Ranking minibinder variants against an anti-sigma factor antagonist

Target, an anti-sigma factor antagonist: MVTRPSSPCPSLSPYRTRTGAPVSDQSLTLTTHHHPAGVWVLTVSGELDHHTSPRFREALNEITLSTDTGLVLELSGLTYCDSTGITVLVTAYQRAQASGTELNVAGASPHLLRLFGVVGLDQVFTLQLTTEHAIAALRS

Starting binder: SLEEFTRETRRFIAEAPSREDKLRLALLRAHYLDARADLDEEMFLAAAREVGGDSPSFKRLEARLLEALRELGQ

In silico complex, binder last:
Amino acid sequence: MVTRPSSPCPSLSPYRTRTGAPVSDQSLTLTTHHHPAGVWVLTVSGELDHHTSPRFREALNEITLSTDTGLVLELSGLTYCDSTGITVLVTAYQRAQASGTELNVAGASPHLLRLFGVVGLDQVFTLQLTTEHAIAALRS
Amino acid sequence: SLEEFTRETRRFIAEAPSREDKLRLALLRAHYLDARADLDEEMFLAAAREVGGDSPSFKRLEARLLEALRELGQ
Repeated sequence: MVTRPSSPCPSLSPYRTRTGAPVSDQSLTLTTHHHPAGVWVLTVSGELDHHTSPRFREALNEITLSTDTGLVLELSGLTYCDSTGITVLVTAYQRAQASGTELNVAGASPHLLRLFGVVGLDQVFTLQLTTEHAIAALRS
Repeated sequence: SLEEFTRETRRFIAEAPSREDKLRLALLRAHYLDARADLDEEMFLAAAREVGGDSPSFKRLEARLLEALRELGQ
């Protein structure tokens, strides 16, 4: 059983890059599916940082965004997120805005919500407890 | 303190006139936190240029964060 070391910065504590740890392809898992309600769901698990952000951008590029669709970023599996990770989440929001697609964030952990609060993203992102809540909100 | 500084920064974002401004301010804050960890002023300035905000709100927050970083580096 292996525990992660604490981050030296409290505001980025559990989501900061570990010193010396390599980033592997299995450090980020991305799945997408199109919900029957006309909503794309991008599920993000693992670590979102400089090494993995290109794969997030690729997954986002494969989603067709339009005024007829909603987008949910399901973040319950996100275990690490630094400023590069924040940048790509903002990019996803900006692309949705440009396409007229409404974006909701679902399942953010207490630690991630704290990070969002420190950087102020809680004042911009629509945050939902679960994917089901997010889909319901986007249907209305 | 960091808590007071965070409240001030969040006020900047709350008062920004558009979602686009708020997003750019949040990005700037995120990059400040990374730069603060290493006391790396050049990293912060480079990141700020890359975010590319030019609104009065962005310029004010950028200046405030740069001053905070310089104070910590003394």

All structures and outcomes here are computed predictions, and none has been tested in the laboratory.

1. Q: With the starting binder as the current lead, what does A30Q do? A: It ranks far worse and is dropped. On the binder's second helix, A30 rests against target S83 and I86. Glutamine also reaches target V119, but binder E20 loses its hydrogen bond to target Q94, and binder L27 leaves target I86. The longer side chain probably crowds the interface.

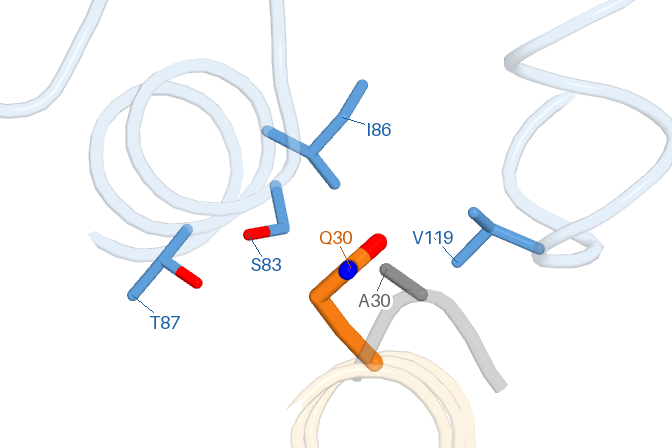
A30Q, with the old side chain gray, the new one orange, and target S83, I86, T87 and V119 blue. Each close-up shows one of several predicted models, with close polar atoms joined by dashes; only those that persist from model to model count as bonds in the text.

2. Q: How does D34N compare with the current lead? A: It scores below the lead, which stays. Asparagine, similar in shape but uncharged, still touches target S83 but loses the aspartate's hydrogen bond to it. Binder A30 also leaves that serine. A carboxylate seems the better hydrogen-bond partner here.

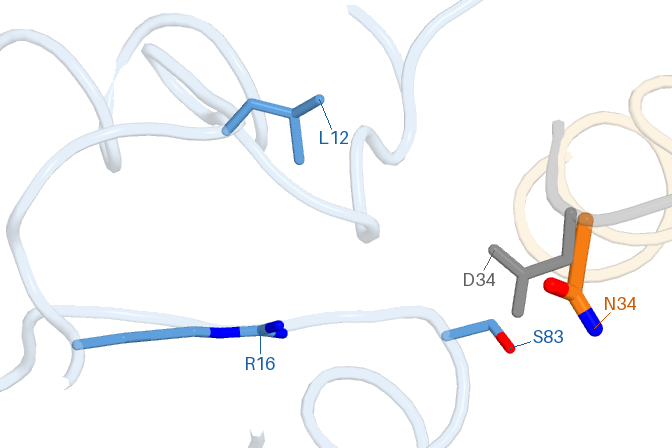
D34N with target L12, R16 and S83.

3. Q: What is the predicted effect of R29W/L33T? A: It is strongly negative, and neither change is kept. In the lead, binder R29 and L33 lie against target V119 and V118, respectively. The variant cannot be placed reliably, so contacts cannot show whether the bulky tryptophan or the short, polar threonine is responsible.

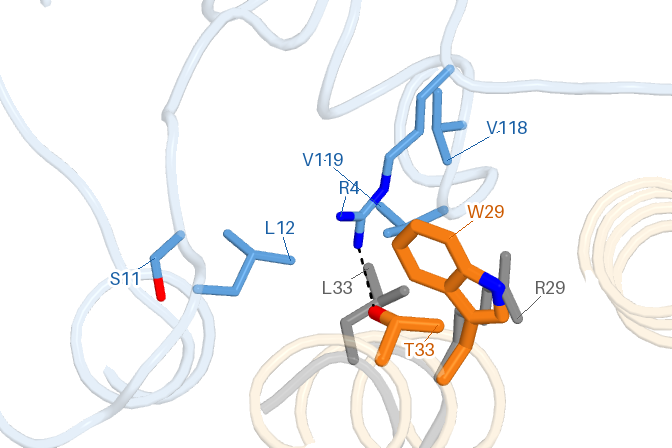
R29W/L33T with target residues including V118 and V119.

4. Q: Where does R29M/A48V rank? A: It ranks far worse, so the lead stands. Methionine keeps the arginine's contact with target V119, and binder position 48, on the third helix, has no lasting target contact either way. The contacts do not explain the drop.

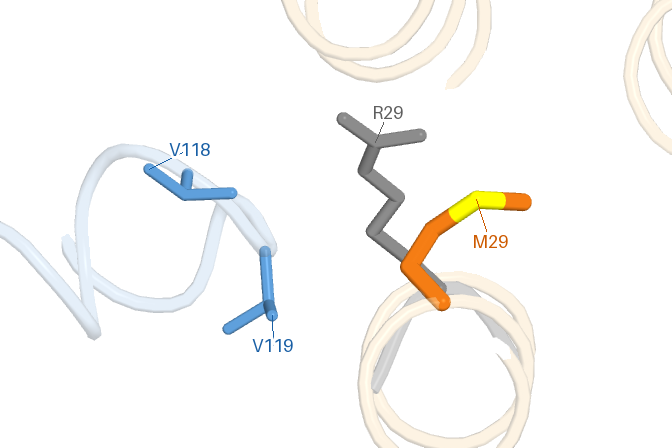
R29M with target V118 and V119.

5. Q: What happens with R19V/L27I? A: Computed binding goes up, and this becomes the current lead. Binder V19 gives up the arginine's hydrogen bond to target Y93 and only grazes that residue. Binder I27 keeps the leucine's contacts with target T87 and V90 but not I86. These losses do not account for the gain, and neither change can be credited alone.

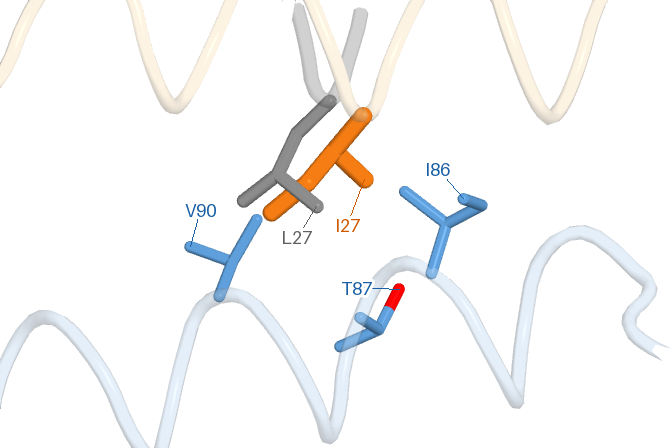
L27I with target I86, T87 and V90.

6. Q: How does V19A/D34P fare? A: It scores far below the lead and is discarded. No dependable bound arrangement emerges. Binder V19 had little contact to lose, whereas D34 hydrogen-bonds to the side chain and backbone of target S83. Proline cannot replace those bonds and tends to break helices, making it the likelier cause.

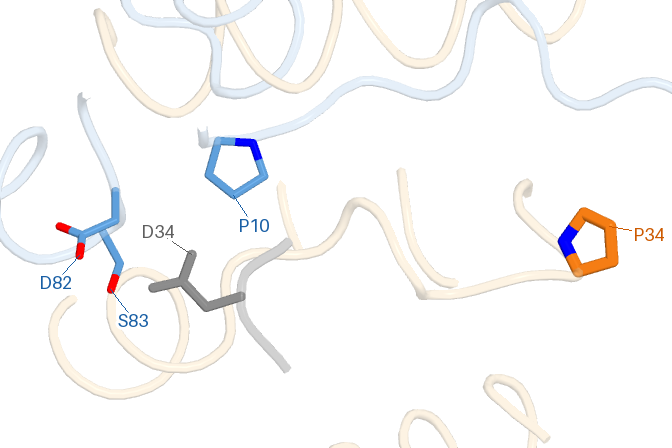
D34P laid onto the earlier design's pose, with target P10, D82 and S83.

7. Q: What follows from A26F/R36H? A: Computed binding falls sharply, and the lead is retained. Binder A26 sits against target V119 and L121, while position 36 makes no steady contact. Phenylalanine also reaches target G120, Q123 and V124, but the binder shifts, and its R10 loses its bonds to target G117, D122 and Q123. The ring probably needs more room than this spot offers.

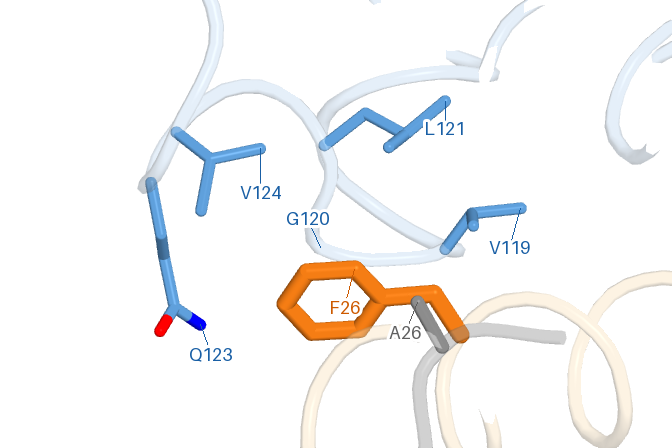
A26F with target V119, G120, L121, Q123 and V124.

8. Q: How does A30T rank? A: It ranks far worse, so alanine stays. Threonine touches the same target residues, S83 and I86, yet binder I13 and A14 lose target Q123, and binder R29 comes off target V118. Even a small branched side chain may disturb how the helices settle on the target.

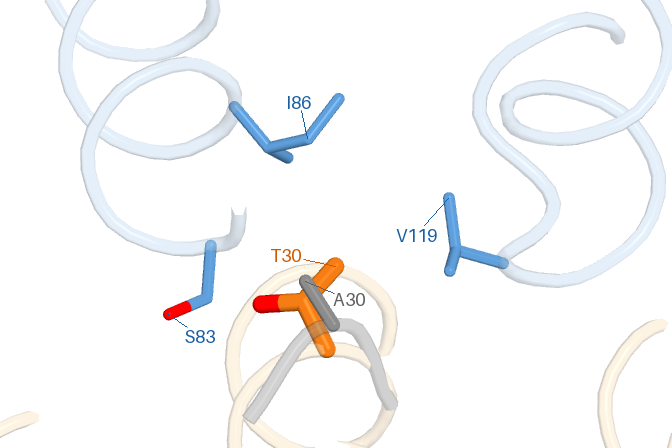
A30T with target S83, I86 and V119.

9. Q: What does I27H/L33I do? A: The predicted effect is strongly negative, and both changes are dropped. Binder H27 adds a hydrogen bond to target T87, but I33 only brushes target V118, which leucine packed against. Binder A30 loses its contact with target S83, and binder H31 its hydrogen bond there. The new bond apparently cannot offset a looser fit along the helix.

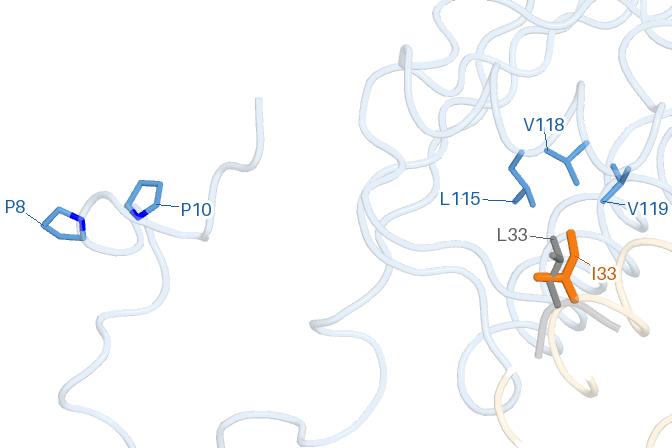
L33I with target residues including L115, V118 and V119.

10. Q: How does R29M do by itself? A: It scores above the current lead and replaces it. Methionine gives up the arginine's hydrogen bond to the backbone of target V118 but still lies against V118 and V119. A flexible, nonpolar chain plausibly suits these valines better than a charged one. This casts suspicion on A48V in trial 4, although the lead was different then.

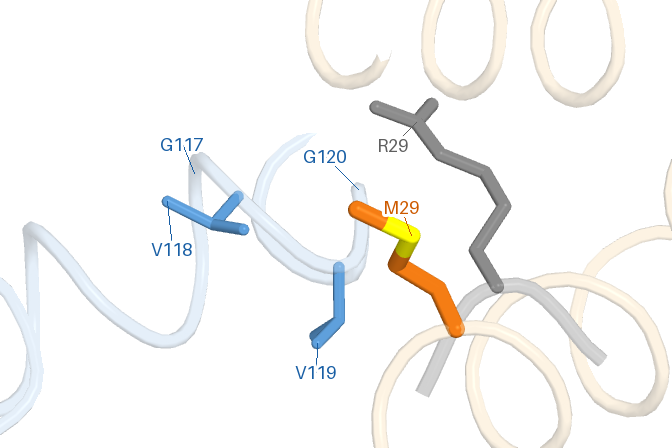
R29M with target G117, V118, V119 and G120.

11. Q: Where does M29F/A30T stand? A: It ranks worse and is not kept. Both positions retain their target partners, but binder I13 loses target G120 and Q123. Binder R10 gains contact with target G117 while losing its backbone hydrogen bond to Q123. The resemblance to trial 8 points toward threonine, leaving the effect of phenylalanine uncertain.

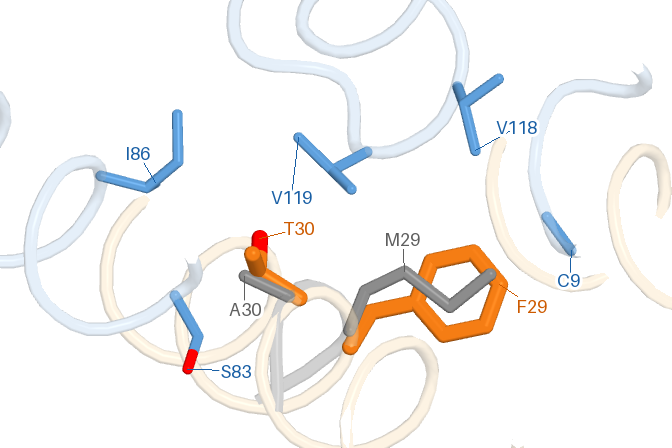
M29F/A30T with target residues including S83, I86, V118 and V119.

12. Q: What is the result of F5V/A26S? A: The predicted effect is positive, and both changes enter the current lead. Binder S26 stays against target L121 and adds a hydrogen bond to the backbone of target V119 as the binder shifts. Serine offers a hydroxyl with little extra bulk, which may suit this tight spot. Binder position 5 has no steady target contact, but an indirect contribution cannot be excluded.

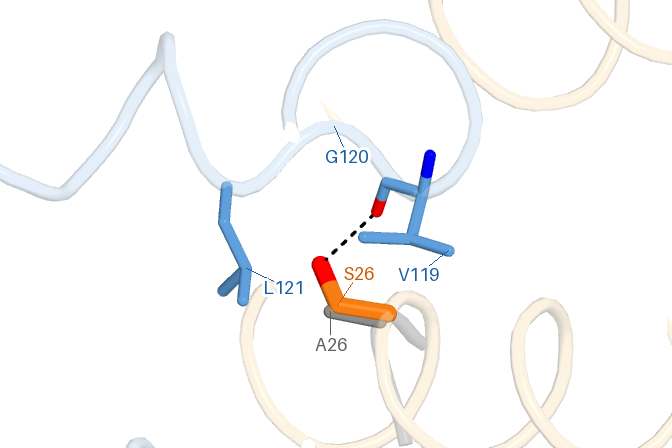
A26S with target V119, G120 and L121.

13. Q: How does L23F/I27A compare? A: It scores far below the lead and is set aside. Binder F23 keeps the leucine's contacts with target V90, Y93, Q94 and V124 and adds L121. Binder A27, however, no longer reaches target T87 and V90. That lost packing is a plausible cause, though the larger ring may also fit poorly.

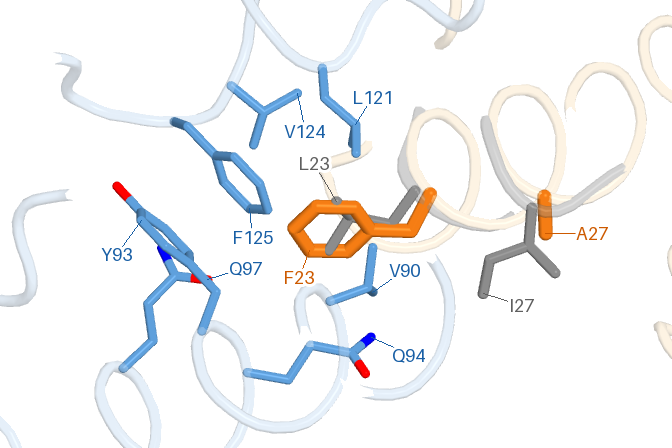
L23F/I27A with target residues including V90, Y93, Q94, L121 and V124.

14. Q: What happens with R10T/S26F? A: Computed binding drops steeply, so the lead holds. The variant's position on the target is uncertain. Threonine cannot make the salt bridge between binder R10 and target D122, and phenylalanine replaces the serine bonded to target V119 with the bulk already suspected in trial 7. Either could be responsible.

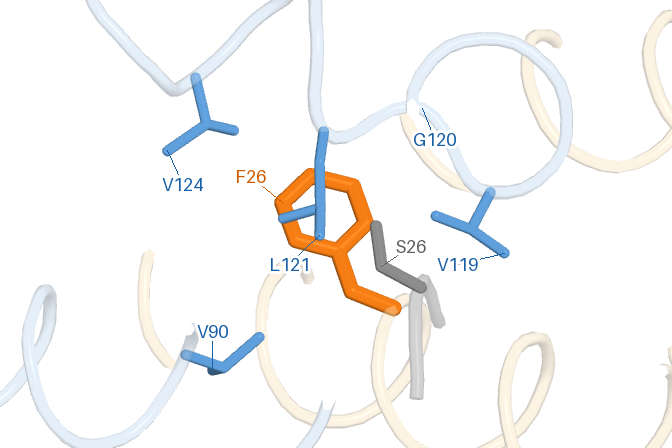
S26F with target V90, V119, G120, L121 and V124.

15. Q: How does T6I/V19K score? A: It scores about level with the lead, which stays. Binder I6 touches target V118 as threonine did. Binder K19 lies against target Y93 and hydrogen-bonds to it, while binder I13 loses target G120. Together with trial 5, this suggests that the bond to target Y93 is dispensable.

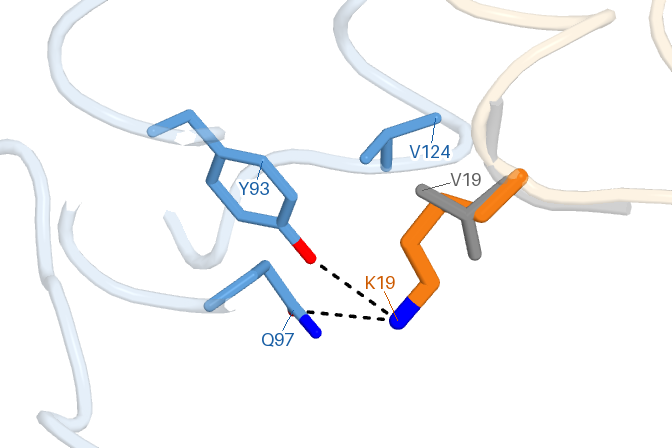
V19K with target Y93, Q97 and V124.

16. Q: What does R10P/D34K do? A: It ranks far worse and is rejected. Binder P10 keeps the backbone hydrogen bond to target Q123 but loses the salt bridge to D122 and the bond to G117. Binder K34 loses the hydrogen bonds to target S83. Removing the aspartate's like charge near target D82 evidently does not compensate, and proline may also strain the first helix.

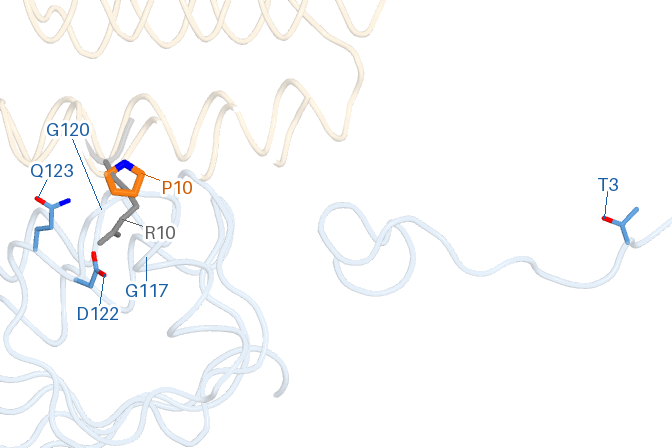
R10P with target residues including G117, D122 and Q123.

17. Q: What is the predicted effect of T9Y/L33T? A: It is negative, and the lead is unchanged. Binder T9 only skims target V118, whereas tyrosine packs against V118 and V119 and bonds to the latter's backbone. However, binder T33 nearly loses target V118, and binder R10, I13 and A14 lose their hold on target Q123. These losses seem to outweigh the gains.

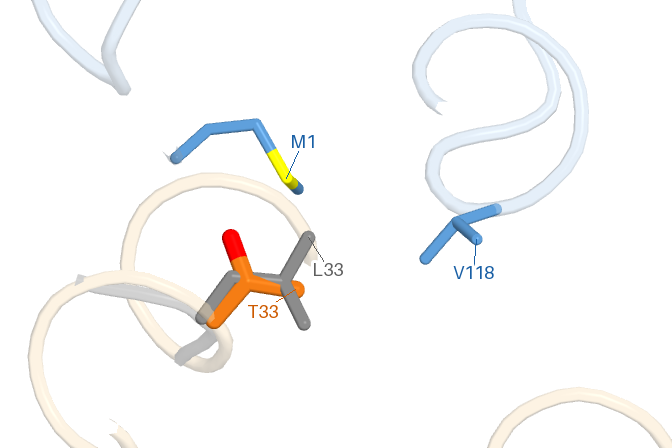
L33T with target M1 and V118, the old binder laid onto the new pose.

18. Q: How does L33I fare alone? A: Computed binding is about unchanged, and leucine stays. Both side chains are nonpolar, similar in size and in contact with target V118. This suggests that I27H, or the pairing, caused the drop in trial 9, although that trial used an earlier lead.

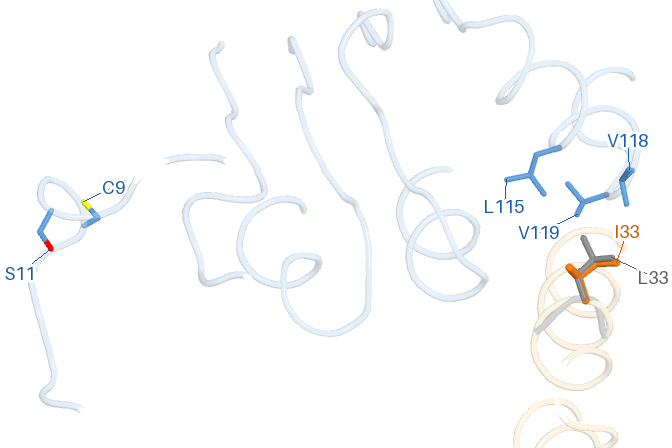
L33I with target C9, S11, L115, V118 and V119.

The best design overall comes from trial 12. It carries F5V/R19V/A26S/L27I/R29M, ranks far better than the start and has a confidently predicted interface.

Final binder: SLEEVTRETRRFIAEAPSVEDKLRLSILMAHYLDARADLDEEMFLAAAREVGGDSPSFKRLEARLLEALRELGQ

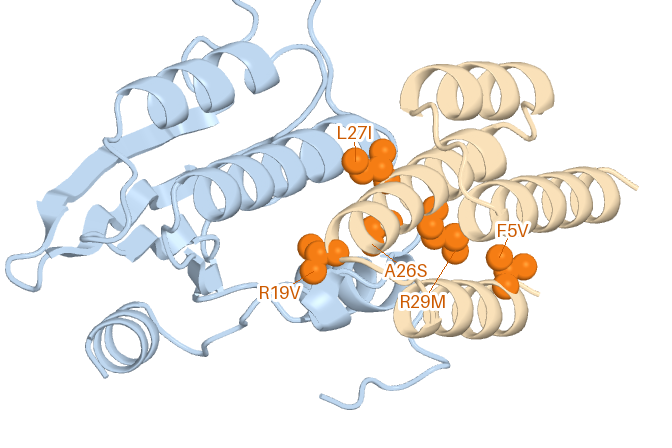
The final complex, with the target pale blue, the binder pale orange and the side chains that differ from the start as orange spheres.

Against this target, the predictions favor medium-sized nonpolar side chains along the binder's second helix. Binder L23 and I27 cover the area around target V90, while binder M29 and L33 cover target V118 and V119, with isoleucine also tolerated at 33. Between them, small residues are favored: alanine at 30, facing target S83 and I86, and serine or alanine at 26, facing target V119 and L121.

The predictions also favor keeping two polar anchors. Binder D34 hydrogen-bonds to target S83, as does binder H31. On the first helix, binder R10 pairs with target D122 and joins binder I13 and A14 in holding target Q123. The rankings argue against enlarging position 30 or replacing D34 and, less directly because the changes came in pairs, against a ring at 26, alanine or histidine at 27, threonine at 33 and proline at either anchor. Added contacts tend not to help when these anchors are loosened.